# Nanobody variants against a Propionibacterium TY-Chap protein

The target was the TY-Chap central domain-containing protein from Propionibacterium sp.

Target sequence: MTEPQLNQDVVNKVQDMLLAIAQGVTLVQKGVFSVRNGSARAFVEVRTRDTFSWVRIAIPLLRGVPASPELADFVAHDDSYIFGHLYLDKWDDGTAVFFVHSLLADYLDEAELGHALGGMMGVADDLDDELKARFGGERFHEDD

Starting nanobody, numbered sequentially rather than by an antibody scheme: EVQLVESGGGLVQAGGSLRLSCVASGIRNFLNVLAWYRQPPGNERDWVATIFVDVKSYADSVKGRFTVSRDNAKNTLYLQMNSLEPEDTATYYCWDKNLDIWGQGTLVTVSS

Computed backbone of the complex, before any changes:
């Protein structure tokens, strides 16, 4: 294993918080958790840089969306979320749409993580339905 | 320090199969977009397949014949190539899109 060193105390703290606030928590890789609540699937990753750690929350919404100025304009002007924002990632077979947020892990508690993760997952299903209806593409939530 | 290393290329007869591997070292890339590309002799690189977590997509020319997969414990990306055709002859590269890092490539030659 040649990965950079993670702050194991932070990883353990985040895991304990996730288990306290959600039931569908799965360890996917060291420092990376999958959280499923209904049809919503979020990834929670602990990242470390020097003496500093943070949590990245990523909810994949759509893939294979045709590129369009309308999609880019919508995302660029969408400021409707307390936690998170839409992010477009250009792939070879279309645009992928993610809902993403970062939190400083060193001071994070259950209340803040719960509001951010819960809030983002709470809107994710309606958001992917709305975006798919307007812009096309396929949802990420099907398994192989 | 950060490297992607492909292996598994070789000479194979049309209709045969090969499995390519791409071993990542020095990175944690589970949430990165990983892809296979190929460069036929004298041509530009063409997209082959992409994987993000467990979601996969393929170029039309390889759908149904090629399968991309990963083994997170081994930090390894795979490309299973079945029903190979001479047109699949190329150098195959793995790519981590988030880090913009390429492997050095592995040559696949499909003979008729």
């Amino acid at each position: 294993m040649t990965e950079p060193q993670l702050n194991q105390d932070v990883v353990n703290k985040v895991q304990d918080m996730l288990l306290a606030i959600a039931q569908g928590v799965t360890l996917v890789q060291k420092g990376v958790f999958s959280v499923r609540n209904g049809s919503a699937r979020a990834f929670v990753e602990v990242r470390t840089r020097d003496t500093f750690s943070w949590v990245r929350i990523a909810i994949p919404l759509l893939r294979g969306v045709p590129a369009s100025p309308e999609l880019a304009d919508f995302v660029a002007h969408d400021d409707s979320y307390i936690f998170g924002h839409l992010y477009l990632d250009k792939w070879d077979d279309g645009t992928a749409v993610f809902f993403v947020h970062s939190l400083l892990a060193d001071y994070l508690d259950e209340a803040e993580l719960g509001h951010a993760l819960g809030g983002m997952m709470g809107v994710a299903d309606d958001l992917d339905d709305e975006l798919k209806a307007r812009f096309g593409g396929e949802r990420f939530h099907e398994d192989d | 320090e950060v490297q992607l290393v492909e292996s598994g290329g070789g000479l194979v007869q049309a209709g045969g199969s090969l499995r390519l591997s791409c071993v990542a070292s020095g990175i944690r890339n589970f949430l990165n977009v990983l892809a296979w590309y190929r460069q036929p002799p004298g041509n530009e690189r063409d997209w082959v397949a992409t994987i993000f977590v467990d979601v996969k997509s393929y170029a039309d020319s390889v759908k149904g014949r090629f399968t991309v997969s990963r083994d997170n414990a081994k930090n390894t990306l795979y490309l299973q190539m079945n029903s190979l055709e001479p047109e699949d002859t190329a150098t195959y590269y793995c790519w981590d899109k988030n880090l913009d890092i390429w492997g050095q490539g592995t040559l696949v030659t499909v003979s008729s």

All structures were predicted, and each effect reflects a computed assessment of the interface, not a measurement.

## 1. V55S

The CDR2 replacement V55S was predicted to stabilize the complex. Valine had rested against target R63 and F140, whereas serine kept the F140 contact and hydrogen-bonded to R63. A small polar group may suit this arginine better than a hydrocarbon does. Elsewhere, binder K97 gained contact with target W91, while binder R28 and L31 lost target L6 and V32, respectively. This variant became the parent sequence.

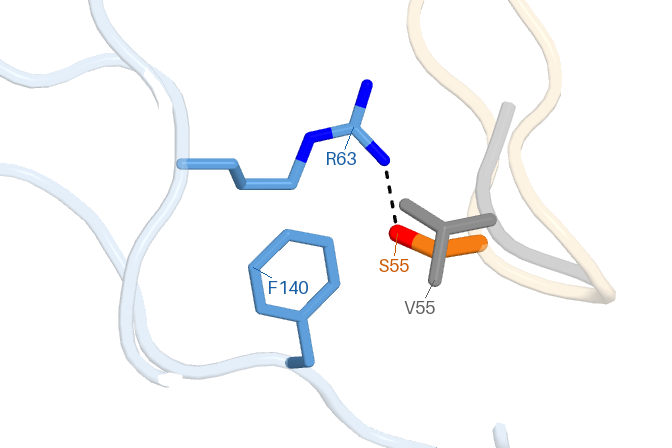
V55S beside target R63 and F140, with the old side chain in gray, the new one in orange and target residues in blue. Only one of the repeated predictions is pictured each time, with dashes for its possible hydrogen bonds; the discussion ignores those that don't recur across predictions.

## 2. N29S/D54W

Together, N29S and D54W left predicted stability about the same. Binder N29 had only grazed target E45, and serine formed hydrogen bonds to target E45 and R47. At binder position 54, tryptophan exchanged a salt bridge with target R41 for packing against target F43. A gain may have offset a loss, although this round did not separate them. Neither replacement was kept.

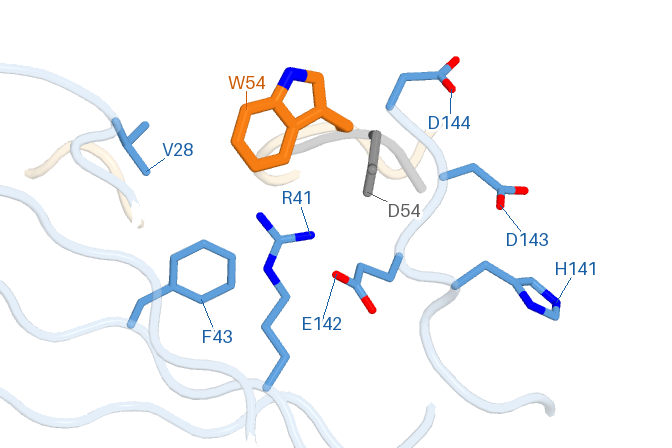
D54W among target residues including R41, F43 and D143.

## 3. F30M

In CDR1, F30M was predicted to destabilize the complex strongly. The phenylalanine had lain against target V28, Q29 and F43. The variant could not be placed reliably, so its contacts were unknown. Flexible methionine may fit this largely nonpolar patch less well than a more rigid side chain. The parent sequence was retained.

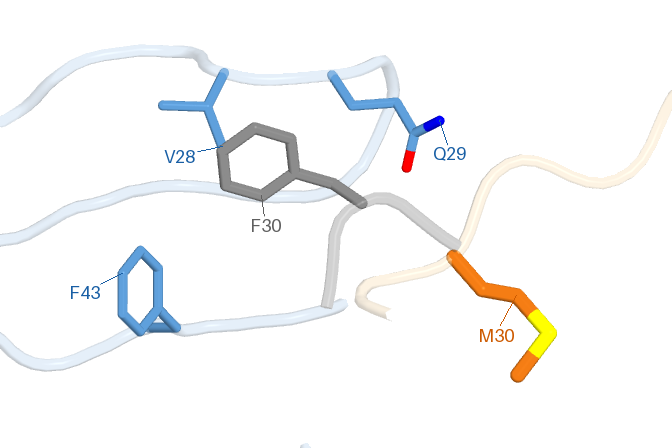
F30M superimposed on the parent pose, with target V28, Q29 and F43.

## 4. F52Y

Predicted stabilization followed the replacement F52Y. Both rings sat against target P60, W91, F98 and F140, and the added hydroxyl had no evident partner, so the local contacts did not explain the gain. Changes in CDR1 may have contributed: binder R28 gained a salt bridge with target E45 and a hydrogen bond to the target K30 backbone, and binder L31 recovered contact with target V32. F52Y joined V55S in the parent sequence.

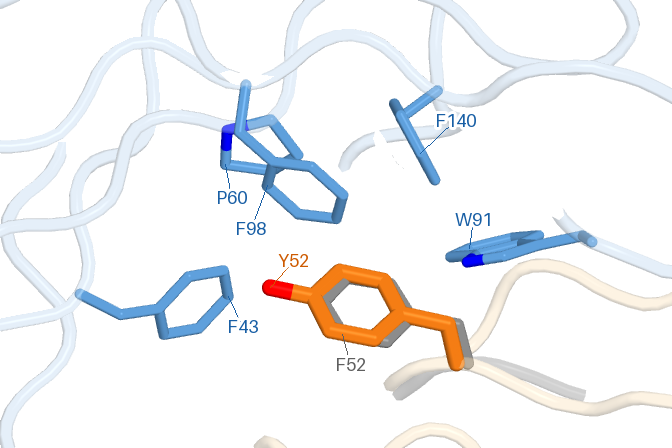
F52Y with target F43, P60, W91, F98 and F140.

## 5. N29L

N29L was predicted to destabilize the complex. Asparagine and leucine alike made only marginal contact with target Q29. Binder G26 gained a main-chain hydrogen bond with target T2, and binder R28 gained packing against target V32 and E45, none of which accounted for the decline. Leaving a hydrophobic side chain with so little to bury against was one possible cost. The replacement was dropped.

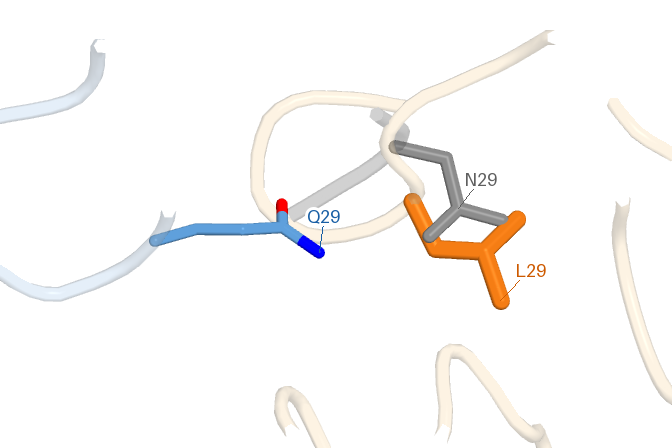
N29L next to target Q29.

## 6. K56D/K97F

The pair K56D/K97F produced a large predicted destabilization. In CDR3, K97 had formed a salt bridge with target D89 and leaned on target W91, while K56 in CDR2 had scarcely reached target R63. No dependable binding arrangement emerged for the variant. Loss of the salt bridge was a plausible cause, but the charge reversal at position 56 could also have mattered. The parent sequence was unchanged.

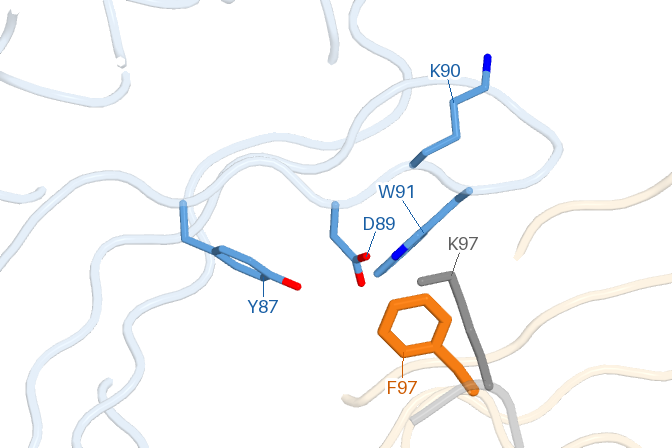
K97F overlaid on the parent pose, near target Y87, D89, K90 and W91.

## 7. S55E

With S55E, the complex was predicted to be greatly destabilized. Serine had hydrogen-bonded to target R63 through both backbone and side chain, and had touched target F140. Glutamate might have been expected to pair with the arginine, but the variant's placement was too uncertain to interpret. Its long, charged side chain may have been unable to reproduce serine's close fit. S55 was retained.

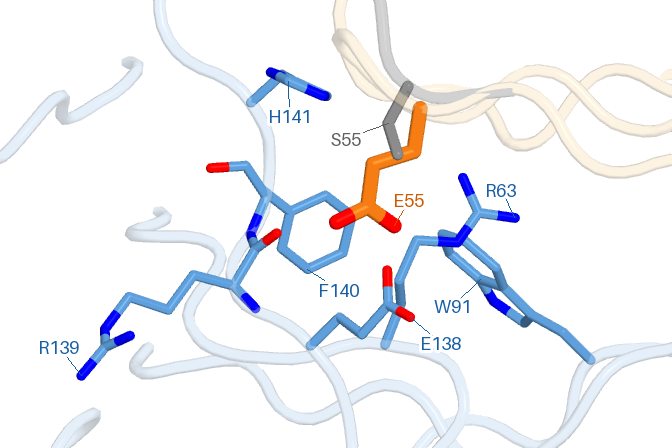
S55E placed on the parent pose, with target residues including R63, E138 and F140.

## 8. S57D

The CDR2 replacement S57D was predicted to destabilize the complex severely. The serine hydroxyl, which can both donate and accept hydrogen bonds, had engaged target R63 and D93. Aspartate lost those bonds and pressed a negative charge against D93, making repulsion a likely explanation. Binder S55 also lost its packing against target R63. The variant was set aside.

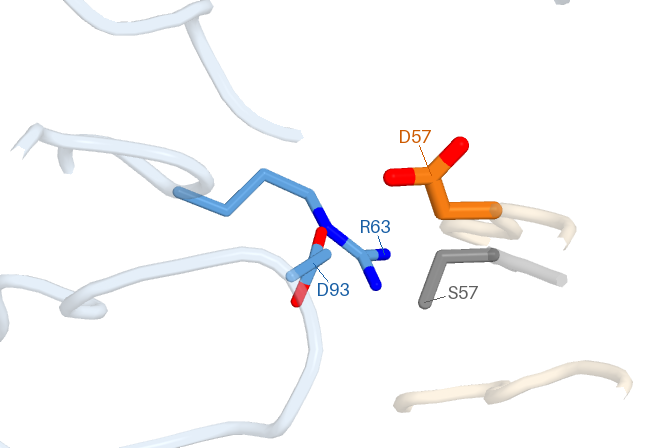
S57D with target R63 and D93.

## 9. Y52R/D54E

Combining Y52R with D54E strongly destabilized the predicted complex. Binder Y52 had occupied the hydrophobic patch of target P60, W91, F98 and F140, and binder D54 had paired with target R41. The variant lacked a trustworthy pose. Arginine was probably a poor match for the patch, and the longer glutamate may have disturbed the salt bridge, but neither effect was isolated. Both replacements were discarded.

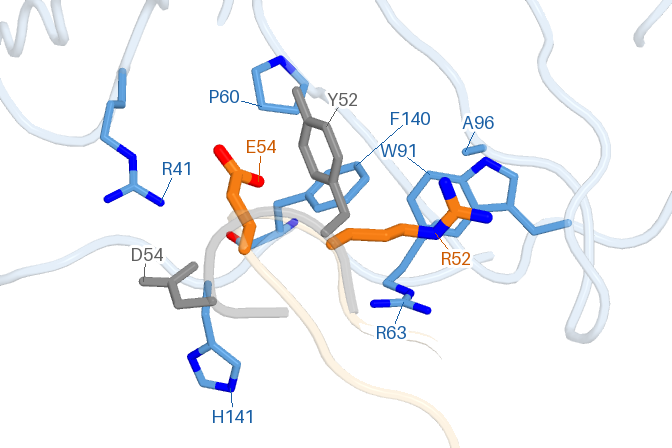
Y52R/D54E superimposed on the parent pose, with target residues including R41, P60, W91 and F140.

## 10. L31I/S57E

For L31I/S57E, the prediction was a large destabilization. Isoleucine preserved leucine's packing against target V32 and F43, and met target E45 through a backbone hydrogen bond instead of packing. Binder E57 lost serine's hydrogen bonds and sat against the like-charged target D93. The resemblance to S57D pointed to this clash, although CDR1 contacts also shifted, with binder R28 losing its salt bridge to target E45. The pair was not carried forward.

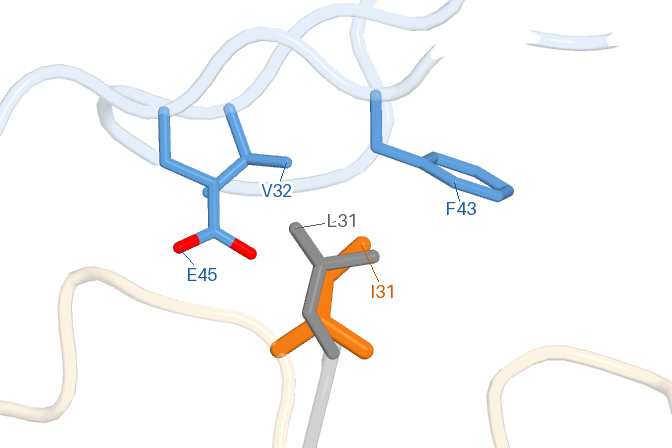
L31I beside target V32, F43 and E45.

## 11. F30I/S55Y

F30I/S55Y was predicted to have little net effect on stability. Binder I30 kept contact with target V28 and Q29 and reached V32 in place of F43. Binder Y55 stayed against target F140 but hydrogen-bonded to target R41 rather than R63. Meanwhile, target E45 traded its salt bridge with binder R28 for a hydrogen bond with binder N29. These exchanges may have balanced out, and the parent sequence stood.

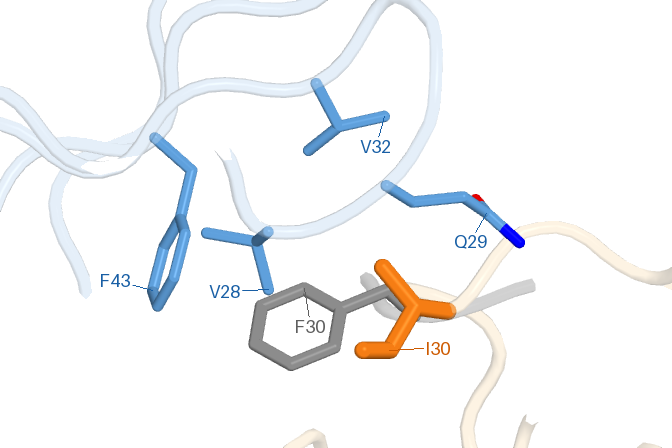
F30I with target V28, Q29, V32 and F43.

## 12. R28S/F30I

Predicted stability was essentially unchanged by R28S/F30I. Binder R28 had formed a salt bridge with target E45 and hydrogen bonds to the backbone of target K30 and V46; serine bonded to target Q29 instead. Binder I30 lay against target Q29 and V32, without phenylalanine's contacts to target V28 and F43. The arginine's interactions thus appeared dispensable, at least alongside I30. Neither replacement was adopted.

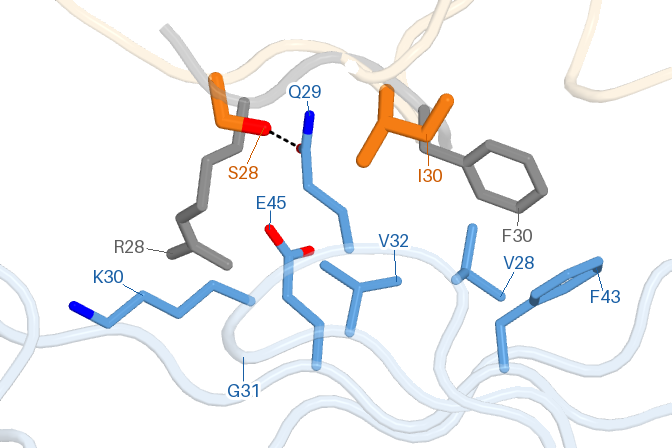
R28S/F30I among target residues including Q29, K30, V32, F43 and E45.

## 13. D54W

On its own, D54W was predicted to destabilize the complex sharply and was not kept. Tryptophan contacted target R41, F43 and E142, apparently without making up for the lost salt bridge to R41. Binder F30 also lost target F43, and binder R28 lost its bonds to target K30 and E45. The neutral outcome in round 2 could have reflected compensation by N29S, but that variant also had F52 rather than Y52.

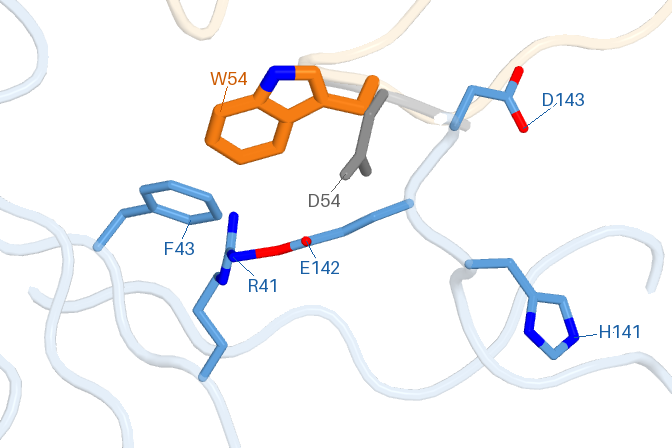
D54W near target R41, F43, H141, E142 and D143.

## 14. R28I/F30V

The CDR1 pair R28I/F30V was predicted to stabilize the complex. Binder I28 gave up arginine's bonds to target K30, E45 and V46 and made a backbone hydrogen bond to target Q29. Binder V30 kept phenylalanine's backbone bond to Q29 and its packing against target V28 and Q29, while exchanging target F43 for V32. Binder N29 gained a hydrogen bond to target E45. Beta-branched residues favor extended backbones and may have helped the loop settle along the target strand, though neither replacement could be credited alone. Both entered the parent sequence.

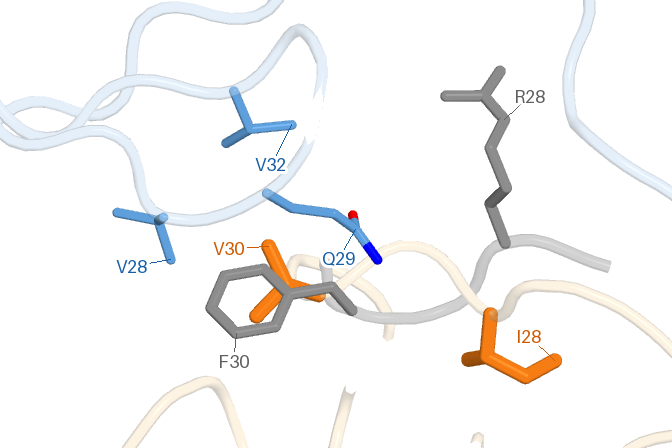
R28I/F30V with target V28, Q29 and V32, the previous binder overlaid on the new pose.

## 15. Y52M

Y52M led to a predicted destabilization. Methionine reached the same target residues as tyrosine (P60, W91, F98 and F140), but binder L31 lost contact with target V32 and E45. A flat, rigid ring probably complements this aromatic-rich patch better than a flexible chain does. Y52 was retained.

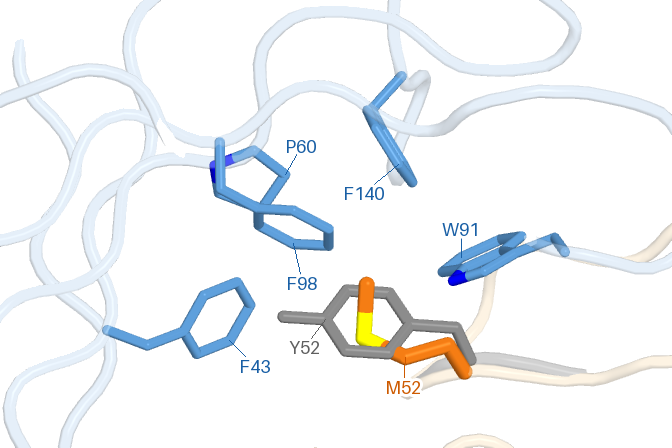
Y52M with target F43, P60, W91, F98 and F140.

## What the predictions favor

The best design overall came from round 14 and carried R28I/F30V/F52Y/V55S. Its complex was predicted to be far more stable than the starting one, with moderate confidence in the modelled interface.

Final sequence: EVQLVESGGGLVQAGGSLRLSCVASGIINVLNVLAWYRQPPGNERDWVATIYVDSKSYADSVKGRFTVSRDNAKNTLYLQMNSLEPEDTATYYCWDKNLDIWGQGTLVTVSS

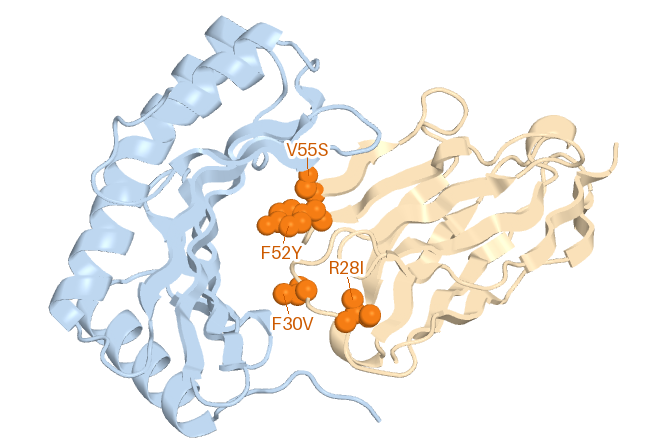
The final complex, with the target in pale blue, the binder in pale orange and side chains that differ from the start as orange spheres.

In CDR2, the predictions favored an aromatic residue at position 52, preferably tyrosine, against target P60, W91, F98 and F140. Around it they favored short polar side chains: aspartate at 54 for target R41, serine at 55 for target R63, and serine at 57 for target R63 and D93.

In CDR1, they favored the beta-branched pair I28/V30 along target V28, Q29 and V32, with polar N29 and hydrophobic L31 alongside. Binder K97 paired with target D89, although it was never replaced alone. Binder V33, Y37 and W47 met target residues 91 to 93, and binder V53 met target F43, but these positions went untested.

The predictions argued against acidic residues at binder positions 55 and 57, methionine at 30 or 52, leucine at 29, tryptophan alone at 54, and the combinations K56D/K97F and Y52R/D54E.